The target is a Rho guanine nucleotide exchange factor from Thalictrum thalictroides, or possibly one domain of it.

Target sequence: MASFNVSIQESSDPAGKKPQKDSSKNAPLDGNVVFLVFCREDPVSEEELRDYLSSTYGDVVEEIVMEEIDILRQEQPLYARVTFRSQATVDAIMDGNERIQFVINGKHVWARIYIPRE

Starting minibinder: NKKKKKKKKKKKKKIKKLKKAIELLQKMLVEAVDMLNQESDANSPEAVFLMDLIQELYHLLKEAKRQLKEVEAQN

Structure prediction before any mutation:
Amino acid sequence: MASFNVSIQESSDPAGKKPQKDSSKNAPLDGNVVFLVFCREDPVSEEELRDYLSSTYGDVVEEIVMEEIDILRQEQPLYARVTFRSQATVDAIMDGNERIQFVINGKHVWARIYIPRE
Amino acid sequence: NKKKKKKKKKKKKKIKKLKKAIELLQKMLVEAVDMLNQESDANSPEAVFLMDLIQELYHLLKEAKRQLKEVEAQN
Repeated sequence: MASFNVSIQESSDPAGKKPQKDSSKNAPLDGNVVFLVFCREDPVSEEELRDYLSSTYGDVVEEIVMEEIDILRQEQPLYARVTFRSQATVDAIMDGNERIQFVINGKHVWARIYIPRE
Repeated sequence: NKKKKKKKKKKKKKIKKLKKAIELLQKMLVEAVDMLNQESDANSPEAVFLMDLIQELYHLLKEAKRQLKEVEAQN
């Protein structure tokens, strides 16, 4: 395997080190999606979510899809899907966990790795 | 005309069933989210179950809405 010593590779002369700081064109199909659940009492807006992610992790967001429930008075998103530009960001946020809880502006947010369906 | 009228009535019945299913799924989602927000640990068995349930309900809701849109487009 050409990169059998991957740890060695990044430590020295990564022969195929292509920086791959690949643009925003990374495909979201690489498991870079996190599913968020909000508190109904004090929901997080898309702006709050985007501001939090950018200030904490940088320019990491590819797409945010906020979902509202029609039978509620409709300005309350309950959950969202966030597609990140790279897996590294998902790894940093989730820290090896499939599920976490964190706080945005004093508001609890639940997060899990998104499992897509066709 | 009887055949056309029967087809139109069957379509309306399917739309009504789909709208009812969507409403039920939305109510279940709201309840699951409320229950989840009573938990404090993302790794408790209850939170794990609720987070999995919420994602499953989300997928079911999306499919029901897709089917409704498809049926409504069959004029």

Every structure and every effect on binding here is computed, and none is measured.

We begin with Glu39→Ala, and predicted affinity decreases. Glu39, in the loop between the binder's two helices, rests against the target's Trp110. Alanine hardly reaches that ring, which may explain the loss. The starting design remains our template, the best design so far.

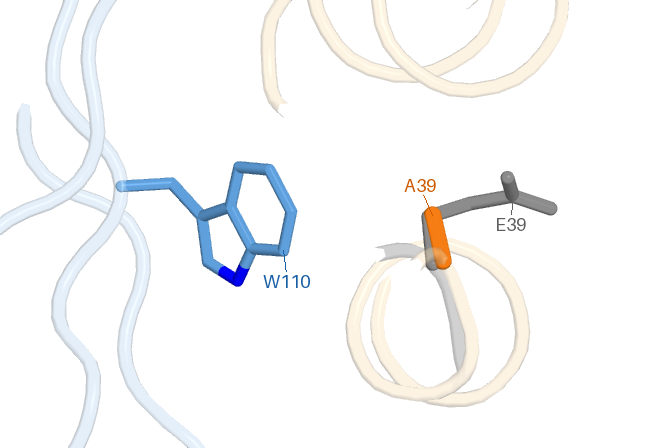
Glu39→Ala beside the target's Trp110, with the old side chain gray, the new one orange and target residues blue. Here and below, any dashes link polar atoms that lie close in one sampled model; the text counts only contacts that most of the models share.

With Gln26→Arg + Tyr58→Trp, predicted affinity falls sharply. In helix 1, arginine trades a hydrogen bond to the target's Asp70 for a salt bridge to Glu67. In helix 2, tryptophan keeps tyrosine's aromatic neighbours on the target, Phe35, Tyr79 and Tyr114, but loses the hydrogen bond to Arg81 and forms one to Tyr79. The binder's His59 also loses its bond to the target backbone. This mutant alone cannot tell us which mutation is responsible.

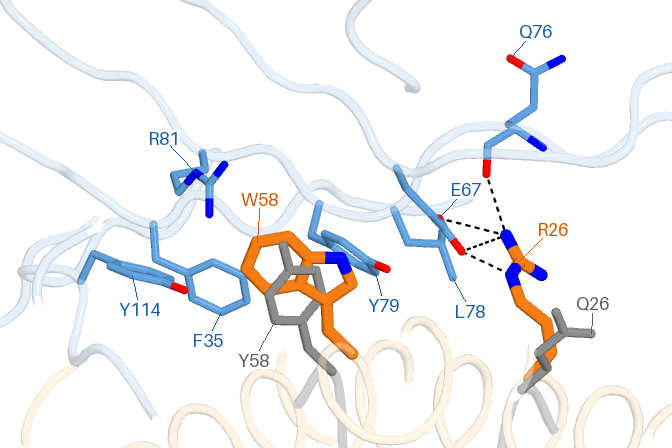
Gln26→Arg + Tyr58→Trp, with target residues including Phe35, Glu67, Tyr79 and Arg81.

The mutant Asp52→Ser + Leu61→Ile is less likely to bind, by the model. Asp52 forms salt bridges with the target's Arg99 and Arg112, which a short, neutral serine cannot replace. Position 61 is peripheral to begin with, so the missing charge is the likelier cause.

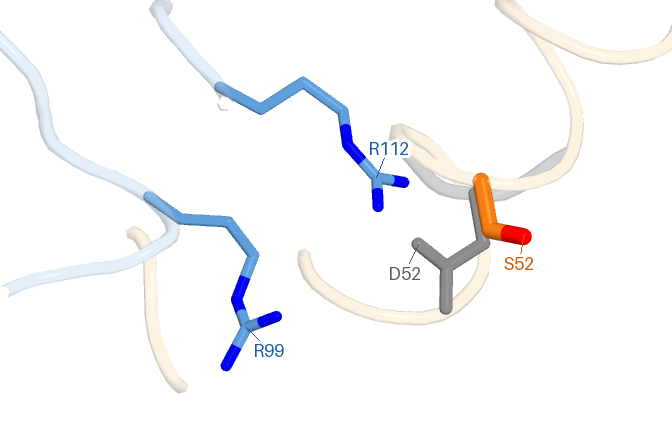
Asp52→Ser with the target's Arg99 and Arg112.

Val30→Ile leaves predicted affinity about where it was. The larger side chain still lies against the target's Arg40 and Leu72, and now reaches Ile69 and Ile71. The extra contact brings no evident benefit, and we keep valine.

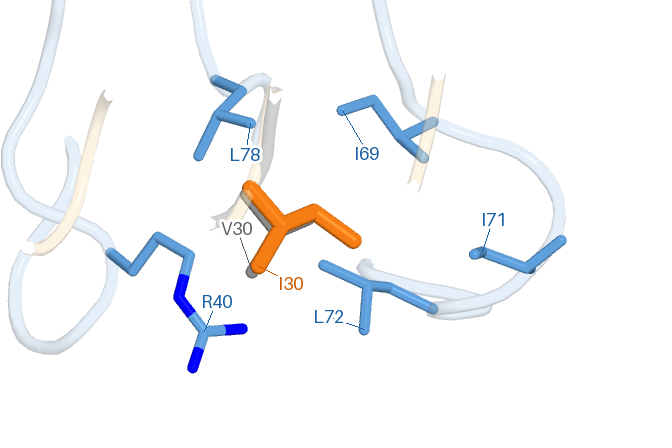
Val30→Ile among the target's Arg40, Ile69, Ile71, Leu72 and Leu78.

Back in the loop, Ala42→Ile lowers predicted affinity. Alanine nestles against the target's Arg99, Ile100 and Trp110. Isoleucine keeps these neighbours and adds Gln101, so the contacts do not explain the decrease.

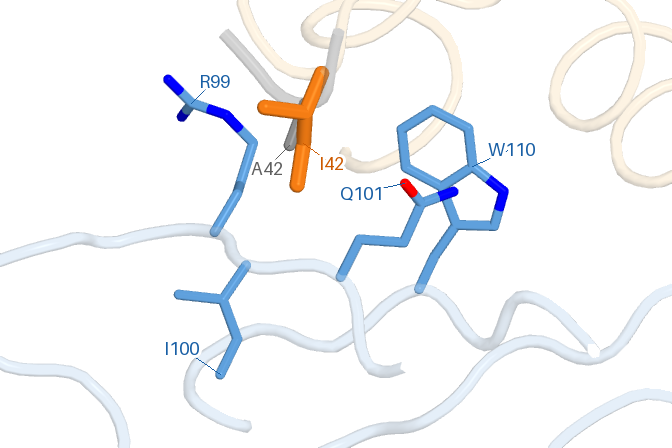
Ala42→Ile with the target's Arg99, Ile100, Gln101 and Trp110.

Tyr58→Met + His59→Tyr makes binding much less likely, by the model. Methionine preserves the aromatic neighbours but has no hydroxyl for the target's Arg81. Histidine lay along the target's Tyr114, Pro116 and Arg117 and hydrogen-bonded to the Ile115 backbone, whereas its replacement retains only Arg117. Either loss could be costly.

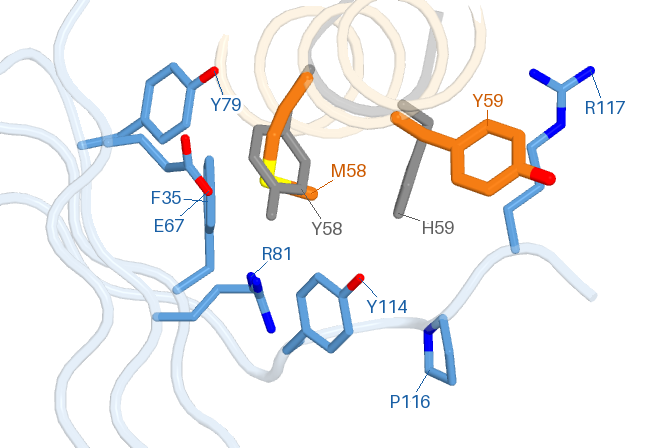
Tyr58→Met + His59→Tyr, with target residues including Arg81, Tyr114, Pro116 and Arg117.

For Ala47→Gly + Glu56→Asp, predicted affinity decreases. Aspartate preserves the salt bridge to the target's Arg117, while glycine gives up a faint contact with Trp110. The binder's Ala42 also slips away from the target's Arg99 and Ile100. Glycine may loosen helix 2, though the shorter acid could contribute too.

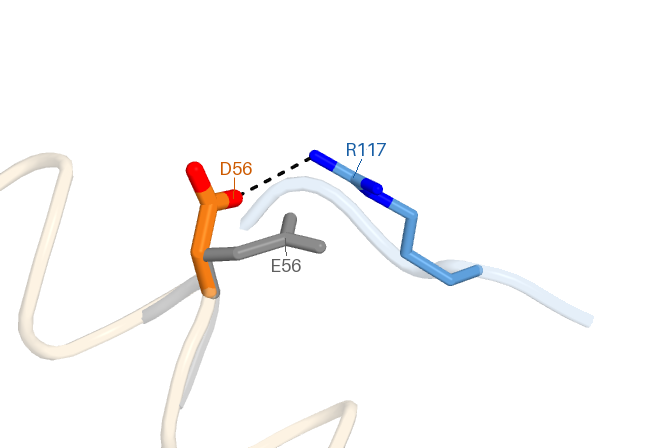
Glu56→Asp with the target's Arg117.

The model rates Glu39→Pro + Ser40→Lys as less likely to bind. Glu39 leaned on the target's Trp110 and Ser40 grazed it, but neither new residue holds a steady contact. Ala42 again loses the target's Arg99 and Ile100, suggesting that the binder's loop sits less well.

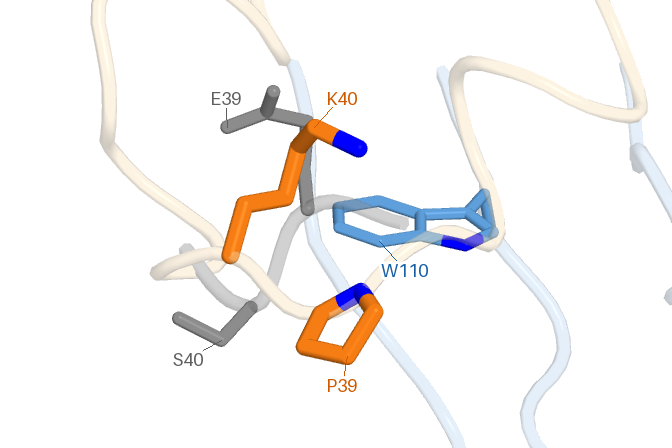
Glu39→Pro + Ser40→Lys near the target's Trp110.

Ile54→Lys + Tyr58→Arg brings a large drop in predicted affinity. The model cannot place this mutant reliably, so we have only the old contacts to read. Ile54 covers the target's Phe35 and Val37, and Tyr58 sits among aromatic rings beside Arg81. Positive charges plausibly suit neither that hydrophobic surface nor the nearby arginine.

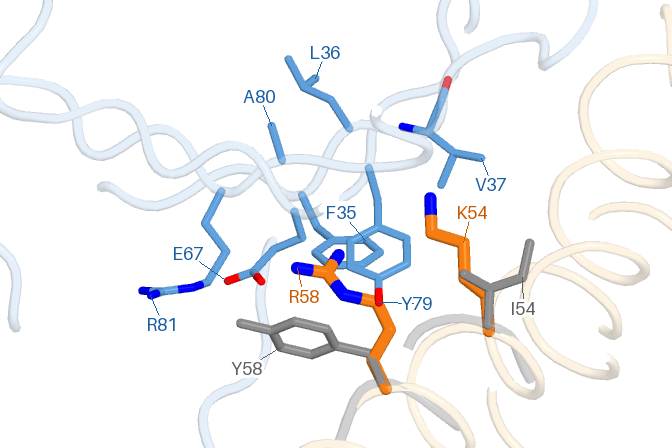
Ile54→Lys + Tyr58→Arg laid onto the template's pose, with target residues including Phe35, Val37, Tyr79 and Arg81.

With Ala42→Met + Glu56→Asp, predicted affinity goes down. The salt bridge to the target's Arg117 survives again, while methionine gains Gln101 and loses Arg99. Both larger residues tried at 42 have fared worse, hinting that the loop prefers a small one, although Asp56 clouds this comparison.

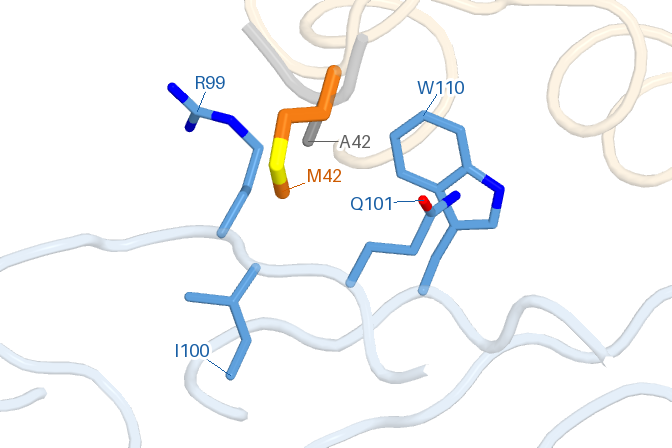
Ala42→Met with the target's Arg99, Ile100, Gln101 and Trp110.

Next comes Gln55→Leu, and predicted affinity increases. Glutamine lay against the target's Arg112 and Tyr114. Leucine keeps both and also reaches Phe35 and Ile115. Replacing a polar amide with hydrocarbon probably suits these largely nonpolar surroundings, extending the patch that the binder's Ile54 and Tyr58 already cover. This mutant becomes the template.

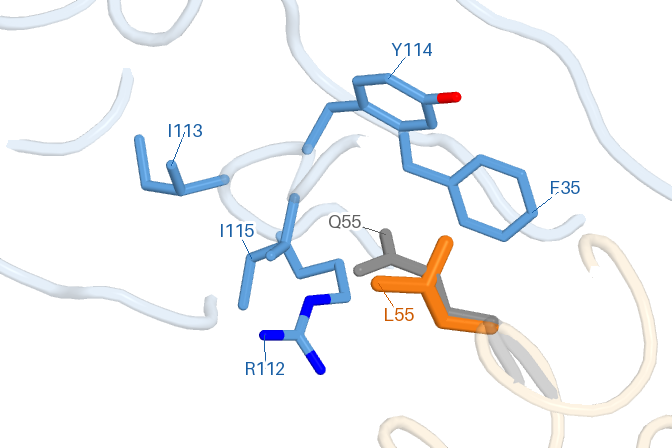
Gln55→Leu with the target's Phe35, Arg112, Ile113, Tyr114 and Ile115.

With Glu23→Lys + Gln26→Arg, predicted affinity rises. Arg26 leaves glutamine's partners, the target's Ile69, Asp70 and Ile71, and forms salt bridges with Glu67 and Glu75. It also lies against Leu78 and hydrogen-bonds to the Gln76 backbone. Position 23, previously just brushing the target's Ile71, now puts a positive charge near Arg73, hardly an obvious advantage. Arg26 therefore looks the likelier contributor, though it is never tested alone. This also casts suspicion on Trp58 in the earlier mutant containing Arg26. Both mutations join Leu55 in the template.

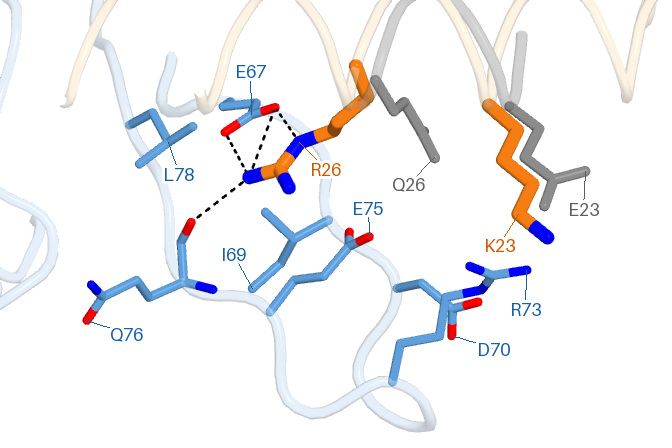
Glu23→Lys + Gln26→Arg, with target residues including Glu67, Arg73, Glu75, Gln76 and Leu78.

Val33→Phe + Glu39→Ile is far less likely to bind, by the model. Phenylalanine adds the target's Tyr79 to valine's partners, Val37 and Leu78, but its neighbours suffer: the binder's Leu29 loses Leu78, Leu36 loses Val37, and Asn37 loses its bond to the Phe38 backbone. The ring may be wedging helix 1 away. Meanwhile, Ile39 scarcely meets the target's Trp110, so the blame may be shared.

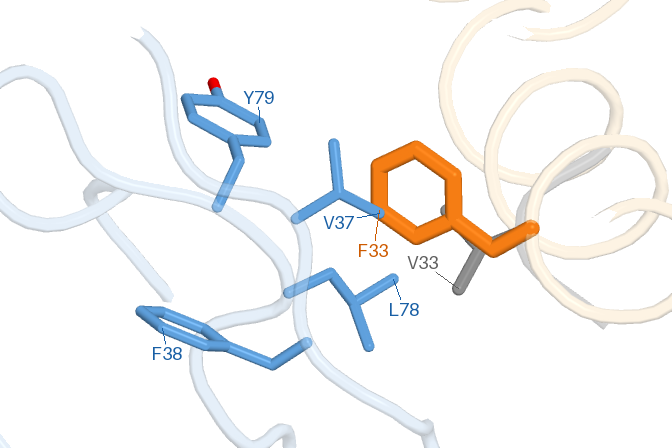
Val33→Phe with the target's Val37, Phe38, Leu78 and Tyr79.

Lys23→Arg makes no real difference to predicted affinity. Arginine now touches the target's Arg73, but the like charges remain close together. Lysine stays.

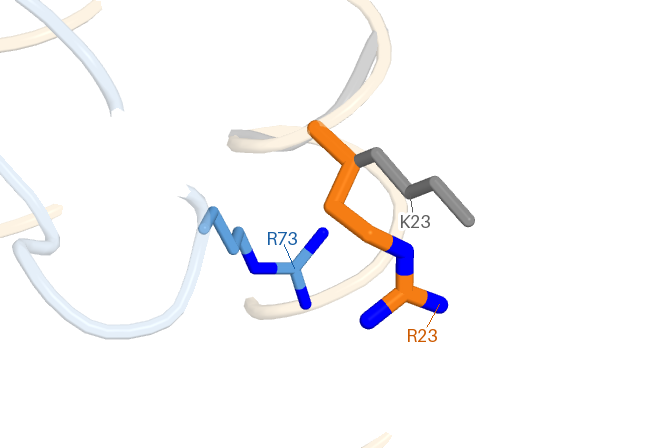
Lys23→Arg beside the target's Arg73.

After Val33→Thr, predicted affinity is essentially unchanged. Threonine keeps the target's Val37 and lets go of Leu78. Its branched shape resembles valine's, so size may matter more here than strict hydrophobicity. We retain valine.

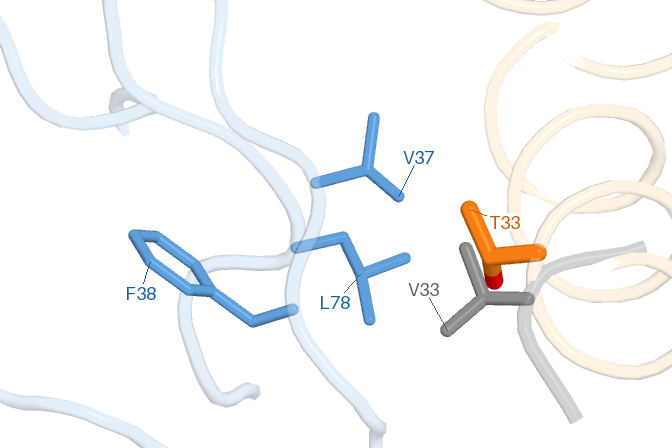
Val33→Thr with the target's Val37, Phe38 and Leu78.

The mutant Leu29→Ile is about as likely to bind as the template, by the model. Leucine touches the target's Leu78 and Tyr79, and isoleucine only Tyr79. That Leu78 contact appears dispensable, but nothing is gained, so leucine remains.

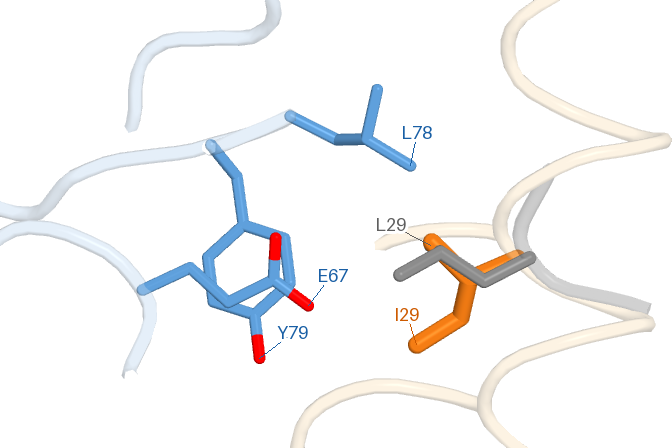
Leu29→Ile with the target's Glu67, Leu78 and Tyr79.

For Asn37→Trp + Tyr58→Phe, predicted affinity declines. Tryptophan keeps asparagine's hydrogen bond to the target's Phe38 backbone and spreads onto His108 and Val109, but loses the hydrogen bond to Trp110. The binder's Glu39 and Ala42 lose contacts too. Phenylalanine keeps the aromatic packing at 58 but cannot hydrogen-bond to the target's Arg81. Added surface apparently fails to make up for these losses.

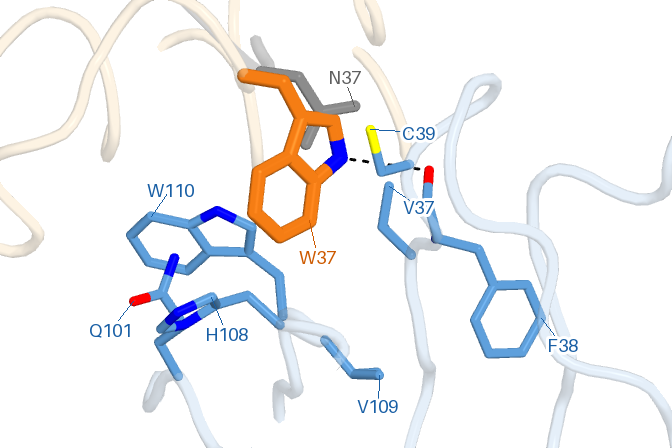
Asn37→Trp, with target residues including Phe38, Cys39, His108, Val109 and Trp110.

Arg26→Trp + Leu36→Phe cuts predicted affinity steeply. Tryptophan can hydrogen-bond to the target's Glu67, but has no charge for the salt bridges to Glu67 and Glu75. Phenylalanine keeps the target's Trp110 and loses Val37, while the binder's Asn37 and Glu39 both lose their hold on Trp110. Helix 1 is disturbed at both sites, and we cannot separate the effects.

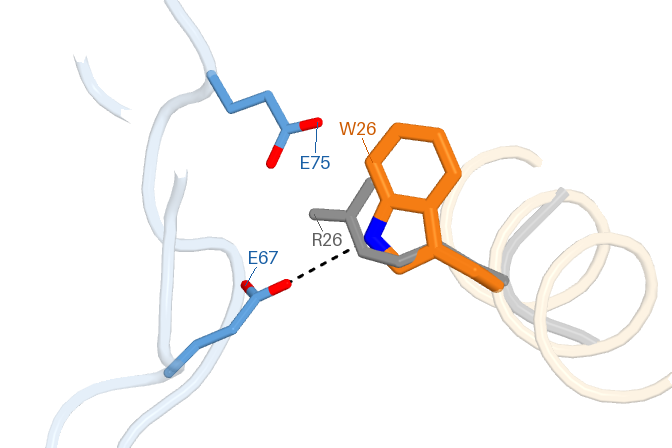
Arg26→Trp with the target's Glu67 and Glu75, the old binder laid onto the new pose.

Asp41→Asn leaves predicted affinity much the same. Both side chains only skim the target's Trp110, so this loop charge seems to matter little. The template stands.

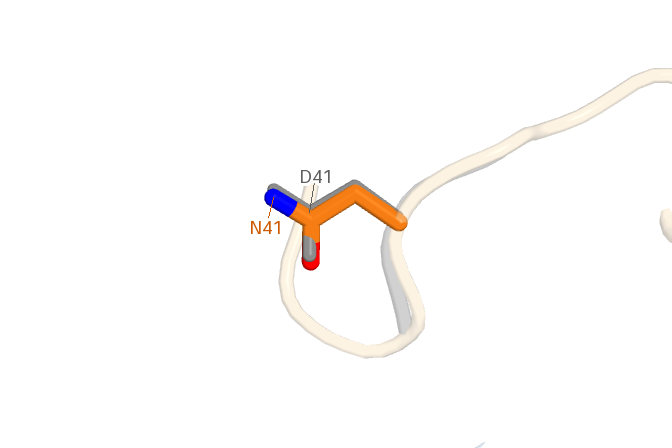
Asp41→Asn, with no target residue close enough to be drawn.

The best design overall is thus the starting sequence with Glu23→Lys + Gln26→Arg + Gln55→Leu. Its predicted affinity is higher than at the start, and its interface is modelled with confidence.

Final minibinder: NKKKKKKKKKKKKKIKKLKKAIKLLRKMLVEAVDMLNQESDANSPEAVFLMDLILELYHLLKEAKRQLKEVEAQN

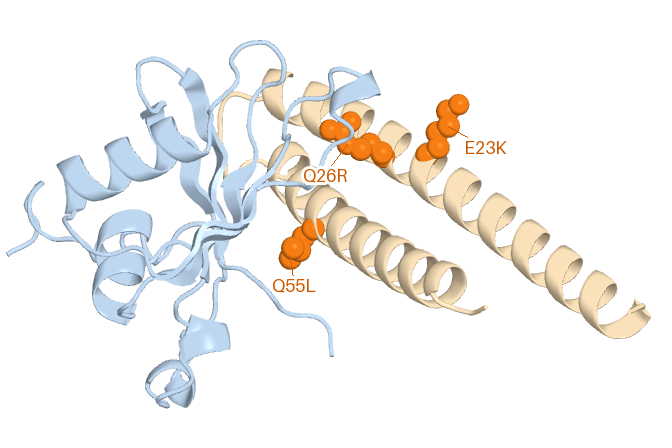
The final complex, with the target pale blue, the binder pale orange and side chains that differ from the start as orange spheres.

So what does this target want? The predictions favor hydrophobic cover for its Phe35, Val37 and Tyr114, supplied by the binder's Ile54, Leu55 and Tyr58. Leucine at 55 is the only gain traced to a single mutation. At 58 they favor tyrosine, whose hydroxyl can reach the target's Arg81. Every replacement fared worse, though always alongside another mutation.

Around that core, they favor complementary charges: binder Arg26 for the target's Glu67 and Glu75, and binder Asp52 for its Arg99 and Arg112. The best design also keeps backbone hydrogen bonds from its Asn37 and His59, and surrounds the target's Trp110 with Leu36, Glu39, Met51 and a small Ala42. Conservative swaps at binder positions 23, 29, 30, 33 and 41 make little difference.

The predictions argue against positive charge on the hydrophobic patch, against removing the acids at 39 and 52, and against extra bulk at 33, 36, 37 and 42, although much of that evidence comes from paired mutations. Touching more of this target is not enough: the model favors side chains that match their surroundings and leave their neighbours' contacts intact.